Interviewer: The target is a polyketide cyclase/dehydrase from Nocardioides.

Target sequence: MRQTPAMRTRRRWVRVLVEPVRVEESVTFEVPRGAVEVWDFMWDPQSLHVIEQEVTYAGTLPGTPAGQVGEVQVSMHHTGLERQLTALEVVAMEPGRMAMTRTLTAALPSGGRLDVEPTGEHSCRLTQSFHTDVPAGVEASYVDIQRAGLREAALELRDRVLRHFAN

Starting binder: MSPEERARIEANVDRAIAQIRAQGEAAGGADLADDLLDSNPRPVRDFLRSLLDPDASDEDIMAAFVALVRSSGGKVSLDISFLRFAR

Co-folded model of the target and the binder:
């Protein structure tokens, strides 16, 4: 282990979390389409080609129950020159109204929730949230990094969904 | 695949496992990563091998991931975003 001059002159300690913290961000927006159409779009794993960038494969994991609790949806995508797998498991579902997921391919417990509420025959309100559970003992600044990432993901999802339904 | 290429892939799998454990420790979630790796050593290695194999298809990787999910009873928590895959 090697100490550097910068480490020797730093007298301040990095603050760590004393308690676990759930970091959660959400977005709520109106979609000019009926709730059934929006639900079917949002829940179809092929929609990941639309609402995520650079997806090369998306689908329901074979052997898991499509459209039900226990379904695992998988996407493969490129981030620059790298290929990355993302997998989500459905942990709660009220078809046409709400689904909750957990992310299987993350270091920390994380997931999301989708709510679709009809607001008219041809309109609905969509709420998408994302969360990450940050344990005690982790550097406190990590919470801010996680929050910013979740917020960016929520806003990007909103923009892509609205762009898709703008026609 | 040559014995040299296979040995390189296995070494890369070893490095990936070490990095997964290190990432979990740094993020305060070392117990979750360690539990998965310790309880499911072969399925994790098979999955990581498929990710690092330049000839593996997306479907091959999916099949290895299915096996891991089944072995772990759906208790998968792996940060693989740091892995580099040359395809």
């Amino acid at each position: 282990m090697r100490q550097t001059p910068a480490m020797r002159t730093r007298r301040r300690w990095v603050r760590v979390l004393v308690e676990p913290v759930r970091v959660e961000e959400s977005v709520t927006f109106e979609v000019p389409r009926g709730a059934v159409e929006v639900w079917d779009f949002m829940w179809d794993p092929q929609s990941l080609h639309v609402i995520e960038q650079e997806v090369t494969y998306a689908g329901t994991l074979p052997g898991t129950p499509a459209g039900q609790v226990g379904e695992v949806q998988v996407s493969m995508h490129h981030t620059g020159l790298e290929r990355q797998l993302t997998a989500l498991e459905v942990v709660a579902m009220e078809p046409g109204r709400m689904a909750m997921t957990r992310t299987l391919t993350a270091a920390l417990p994380s997931g999301g929730r989708l709510d679709v509420e009809p607001t008219g025959e041809h309109s609905c309100r969509l709420t998408q949230s994302f969360h990450t559970d940050v344990p005690a003992g982790v550097e406190a600044s990590y919470v801010d990094i996680q929050r910013a990432g979740l917020r960016e993901a929520a806003l990007e999802l909103r923009d892509r969904v609205l762009r898709h339904f703008a026609n | 695949m040559s014995p040299e290429e296979r040995a390189r892939i296995e070494a890369n799998v070893d490095r990936a496992i070490a990095q997964i454990r290190a990432q979990g420790e740094a993020a305060g979630g070392a117990d979750l990563a360690d539990d998965l790796l310790d309880s499911n050593p072969r399925p994790v290695r098979d999955f990581l091998r498929s990710l690092l194999d330049p000839d593996a298809s997306d479907e091959d990787i999916m099949a290895a991931f299915v096996a891991l999910v089944r072995s772990s009873g759906g208790k998968v928590s792996l940060d693989i975003s740091f892995l580099r895959f040359a395809r």

Designer: Every structure and effect here comes from comparing computed models, not from measurement.

Interviewer: What does A27V/K75N do to the binder?

Designer: Predicted affinity increases, making this the incumbent. The start has no reliable placement, but now V27 in helix 1 rests against target L108 and Y142, and loop residue N75 hydrogen-bonds to target R102. Valine adds hydrophobic surface, and losing lysine may ease repulsion from that arginine; either could matter.

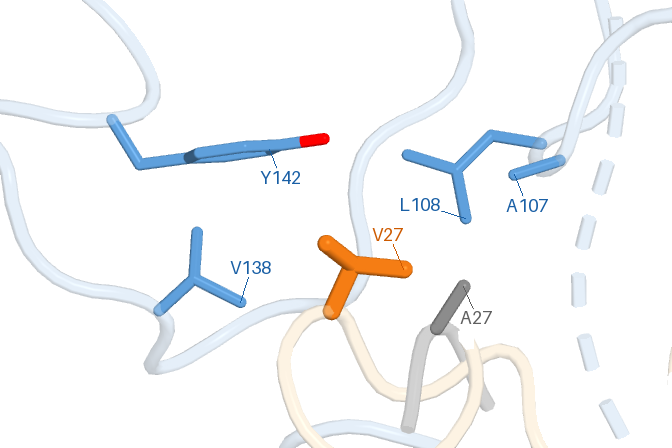
A27V beside target A107, L108, V138 and Y142, with the old side chain gray, the new one orange and target residues blue. These views use one predicted model apiece and draw its polar contacts as dashes; some don't hold up in repeat predictions, and the text doesn't count them.

Interviewer: And E25G/D35K?

Designer: It comes out behind in the prediction, with no dependable pose. Neither original residue holds a steady target contact, so the cause is unclear, though glycine could loosen helix 1.

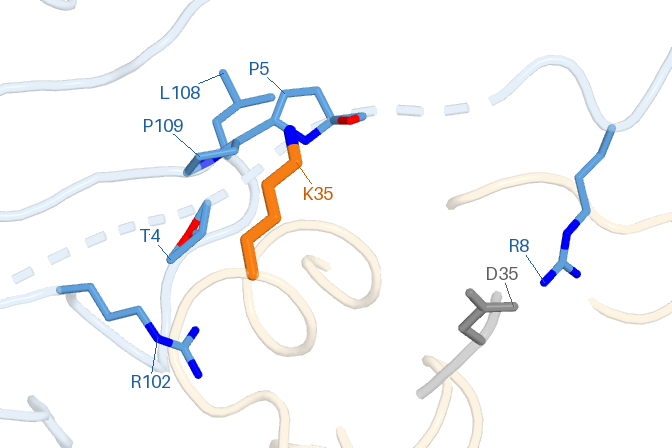
D35K, overlaid on the earlier pose, with target R102, L108 and P109.

Interviewer: How about N75W/F85N?

Designer: The modelled interaction gets weaker and the placement becomes uncertain. Tryptophan replaces the amide that bonds to target R102, while binder F85, in helix 5, only grazes target E82. Losing the hydrogen bond is a plausible cause.

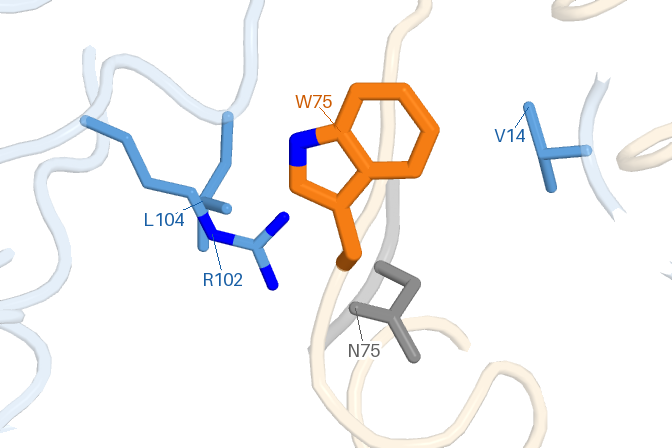
N75W with target V14, R102 and L104.

Interviewer: What happens with G29Q/A86L?

Designer: This pair is predicted to improve binding and is kept. In helix 2, G29 only brushes target L108, whereas glutamine also reaches lightly to A107, P109 and P135. Binder position 86 makes no lasting contact either way, and the G74 backbone loses its bond to target R102. Both swaps might stabilize their helices.

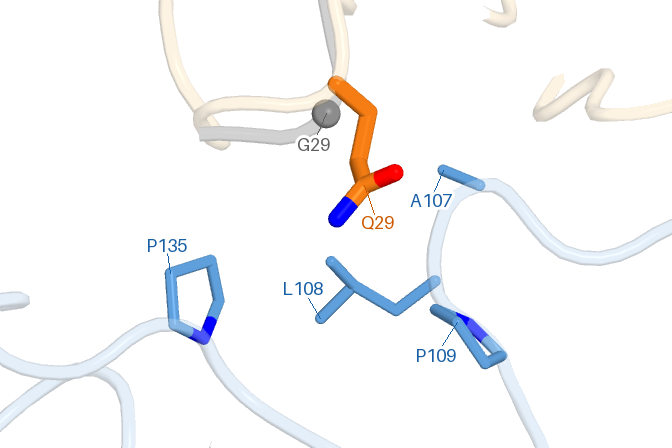
G29Q with target A107, L108, P109 and P135.

Interviewer: And Q29A/R70E?

Designer: Predicted affinity decreases sharply, leaving no trustworthy pose. Alanine lacks glutamine's reach, and in helix 4, glutamate cannot donate the hydrogen bond that R70 gives to the target's P62 backbone.

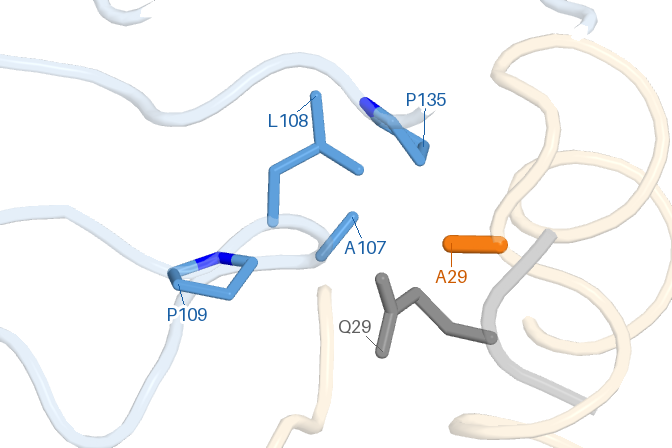
Q29A with target A107, L108, P109 and P135.

Interviewer: What about G28A/A56M?

Designer: It falls far behind in the prediction, without a settled placement. Both are binder loop positions: G28 has no steady contact, and A56 just grazes target R83. The first loop may need glycine's flexibility, or methionine may crowd the second.

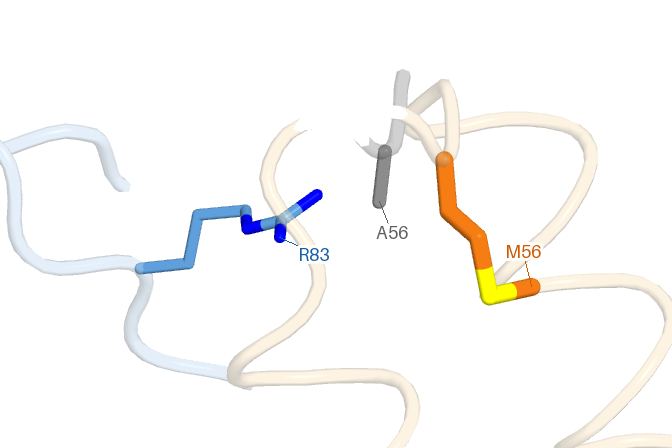
A56M with target R83.

Interviewer: How does A30G/G74I fare?

Designer: The modelled interaction gets much weaker, and the pose is unreliable. Binder A30 makes no regular contact, but glycine could destabilize helix 2. Loop residue G74 skims target R102 and L104, and branched isoleucine might distort that loop.

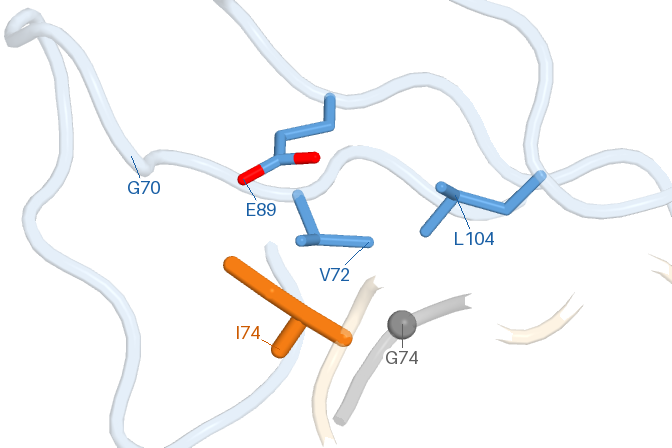
G74I with target G70, V72, E89 and L104.

Interviewer: And S77P/I80T?

Designer: It comes out ahead in the prediction and becomes the incumbent. Proline keeps serine's light touch on target L104, A106 and A107, perhaps while stiffening the binder loop. T80 in helix 5 gives up isoleucine's faint contact with target R83, and binder I61 now packs against target L85, so the benefit may be indirect.

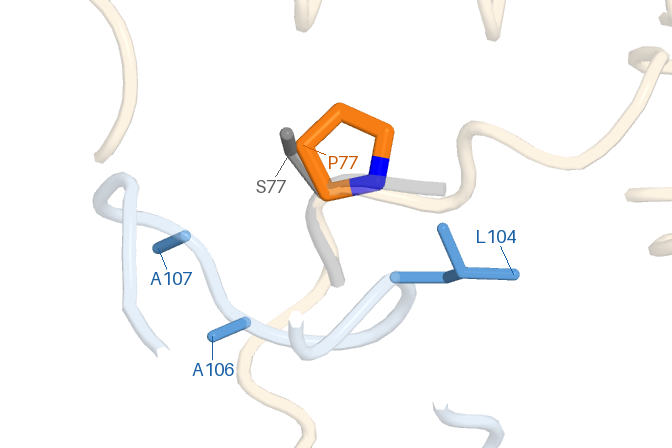
S77P with target L104, A106 and A107.

Interviewer: What does D58F/L78W do?

Designer: It is predicted to impair binding severely, and no convincing pose remains. D58 in helix 4 hydrogen-bonds to target T56 and H78, lies against M76 and forms a salt bridge with R83. Phenylalanine can make none of those polar links. Tryptophan may also be too bulky where binder L78 brushes target T105, A106 and A107.

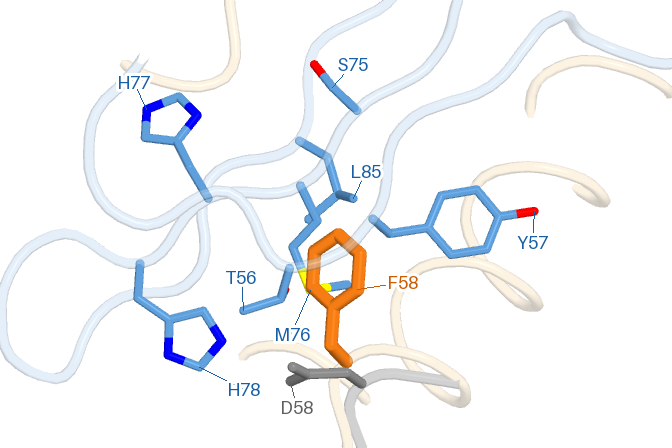
D58F, overlaid on the earlier pose, with target T56, Y57, M76 and H78.

Interviewer: And F47P/L83F?

Designer: Predicted affinity drops steeply, with the placement in doubt. Proline removes the ring that binder F47 sets against target L85 and probably disrupts helix 3. Binder L83 only skims target E82, so contacts say little about that swap.

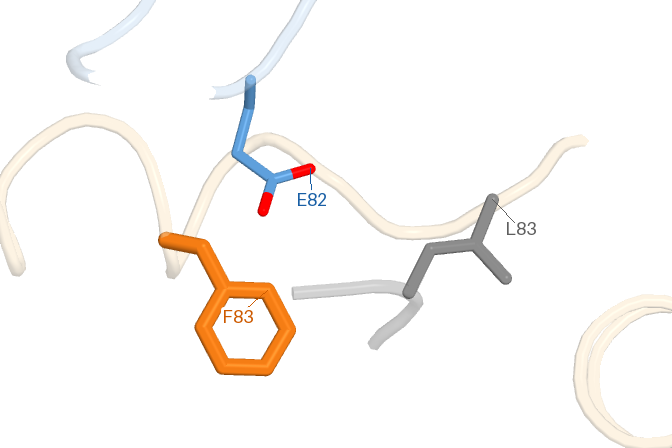
L83F, overlaid on the earlier pose, with target E82.

Interviewer: What about D58N/L78I?

Designer: The modelled interaction gets stronger, so both swaps carry forward. N58 loses the links to target H78 and R83, but bonds to the T56 backbone and packs against Y57 and M76. I78 stays peripheral. Binder F65 gains target L61, and binder G74 and T80 gain hydrogen bonds, while I61 and M62 lose some packing. The rearrangement may outweigh the missing salt bridge.

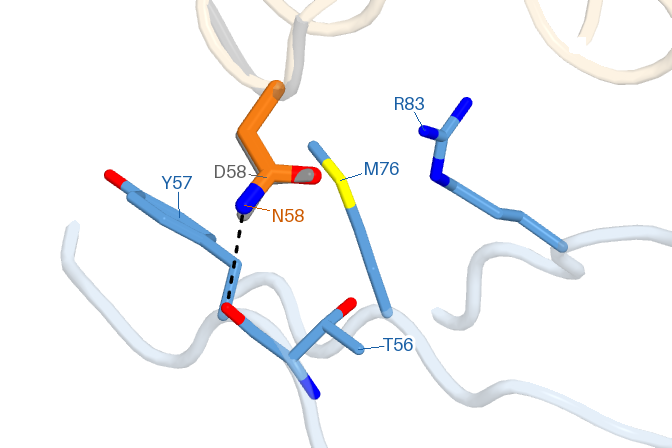
D58N, with the old binder overlaid on the new pose, beside target T56, Y57, M76 and R83.

Interviewer: How does F47Y/F65H compare?

Designer: It lands far behind in the prediction, with no credible pose. F65 in helix 4 sits among target L61, V74, L85, A87 and T105, a largely hydrophobic patch that probably suits polar histidine poorly. Tyrosine also adds a hydroxyl to the ring that meets target L85.

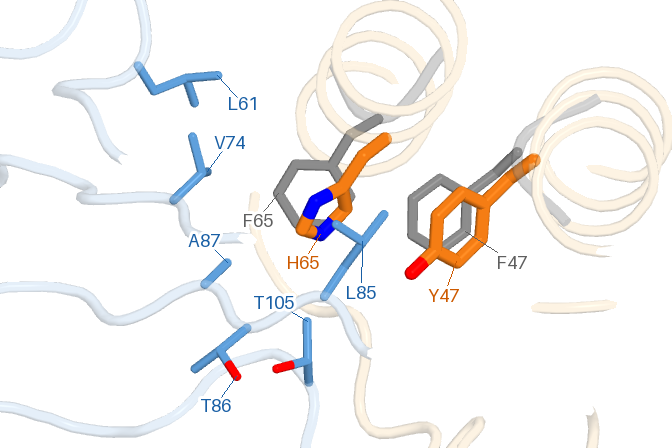
F65H and F47Y with target L61, V74, L85 and A87.

Interviewer: And N58I/G74Y?

Designer: Predicted affinity decreases. I58 still touches target Y57 but loses the T56 hydrogen bond and M76 packing. Y74 keeps its backbone bond to target R102 and adds packing on T64 and V72, and the binder's D53 backbone bonds to target R83. A large residue can therefore fit at 74, and I suspect the lost polar group at 58.

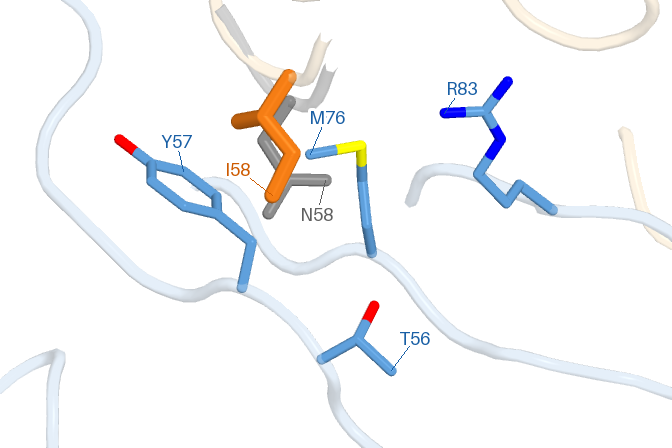
N58I with target T56, Y57, M76 and R83.

Interviewer: What happens with G28S/L52V?

Designer: The modelled interaction weakens greatly, and the placement turns uncertain. Binder G28 lies just against target P135 and V138, while L52 in helix 3 has no steady contact. Both variants replacing G28 fare badly, suggesting a need for glycine, though each includes another swap.

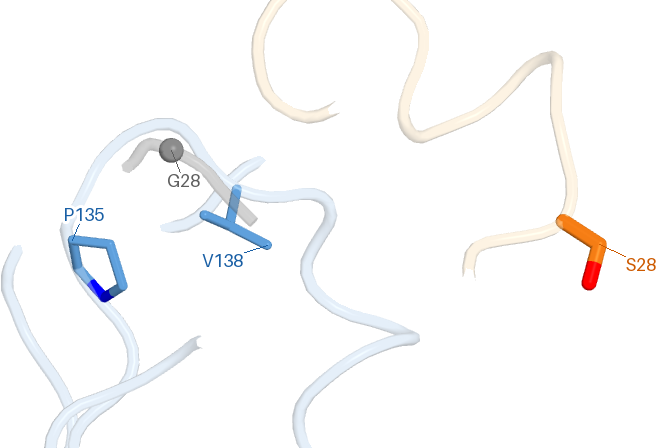
G28S, overlaid on the earlier pose, with target P135 and V138.

Interviewer: And N58D/R70Q?

Designer: It is predicted to improve binding and takes over as the incumbent. D58 again bonds to target T56 and H78 and pairs with R83, while retaining Y57 and M76. R70 has no stable contact by this point, whereas Q70 packs against target L61 and bonds to the P62 backbone. Binder V27 and Q29 also gain packing, though some contacts elsewhere go. Both swaps plausibly contribute.

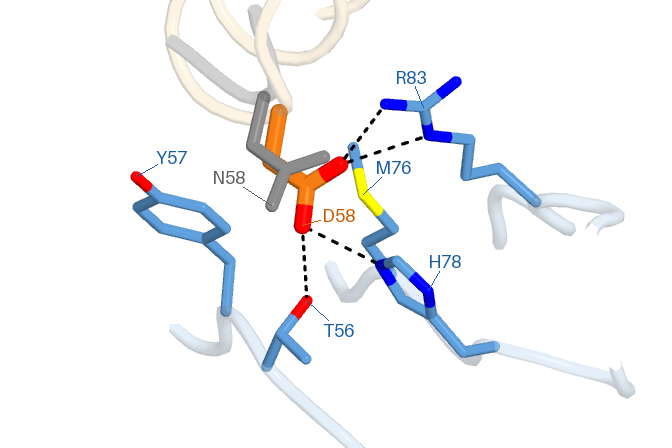
N58D, with the old binder overlaid on the new pose, beside target T56, H78 and R83.

Interviewer: What about Q70R/N75K?

Designer: It comes out behind in the prediction. R70 makes the same contacts as glutamine, but K75 loses the bond to target R102 and merely grazes L104. Other packing shifts both ways. That points toward position 75, where lysine brings a positive charge near the target's arginine.

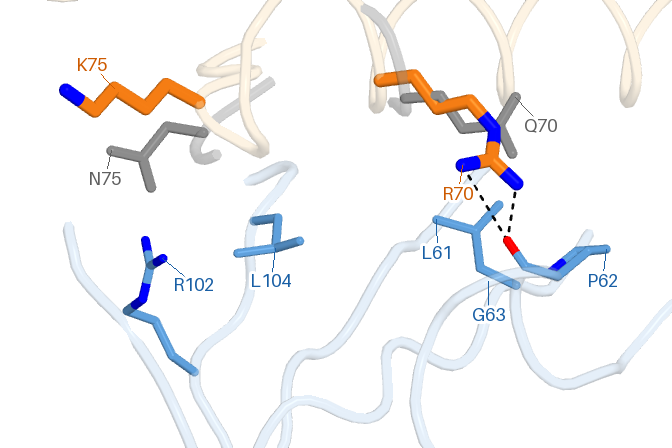
Q70R and N75K with target L61, P62, R102 and L104.

Interviewer: And V66Q/Q70R?

Designer: This is predicted to impair binding. In helix 4, Q66 trades valine's packing on target L61 for packing and a backbone hydrogen bond at P62, while R70 holds no steady contact. Binder M62 and F65 pick up target L61, but D58 loses its bonds to target T56 and H78, suggesting a costly shift of the helix.

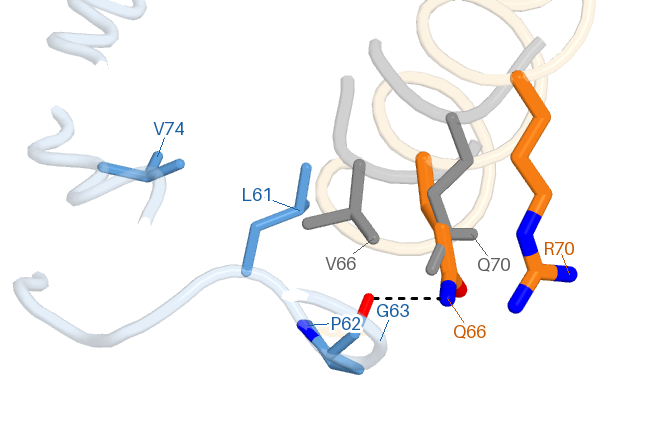
V66Q and Q70R with target L61, P62, G63 and V74.

Interviewer: Which design is best overall?

Designer: The incumbent from N58D/R70Q, which is far ahead of the start in the prediction and has a confidently modelled interface. It carries A27V/G29Q/R70Q/K75N/S77P/L78I/I80T/A86L.

Final binder: MSPEERARIEANVDRAIAQIRAQGEAVGQADLADDLLDSNPRPVRDFLRSLLDPDASDEDIMAAFVALVQSSGGNVPIDTSFLRFLR

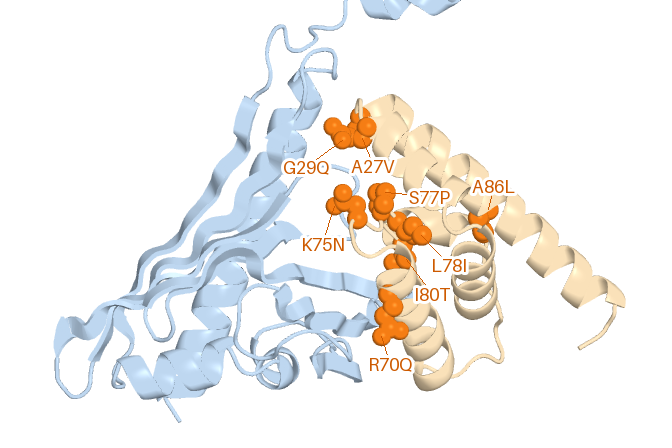
The whole final complex, with the target pale blue, the binder pale orange and side chains that differ from the start as orange spheres.

Interviewer: What does this target want from a binder?

Designer: The predictions favor a hydrophobic face on helix 4. Binder I61, M62, F65, V66 and V69 cover target L61, V74, M76, L85 and A87, with binder F47 also meeting L85. At a second patch, binder V27 supplies a compact nonpolar side chain for target A107, L108 and Y142, and Q29 reaches P109.

Around these, the models favor specific polar partners: aspartate at binder 58 for target T56, H78 and R83, with asparagine a workable alternative; glutamine at 70 for the target's P62 backbone; and asparagine at 75 for target R102. The binder's V76 backbone also bonds to the target's L104 backbone.

They disfavor hydrophobic residues at binder 58, lysine or tryptophan at 75, glutamate at 70, more polar residues at 47, 65 and 66, replacing G28, and putting glycine or proline into the helices. Because every swap comes paired with another, each of these preferences is an inference.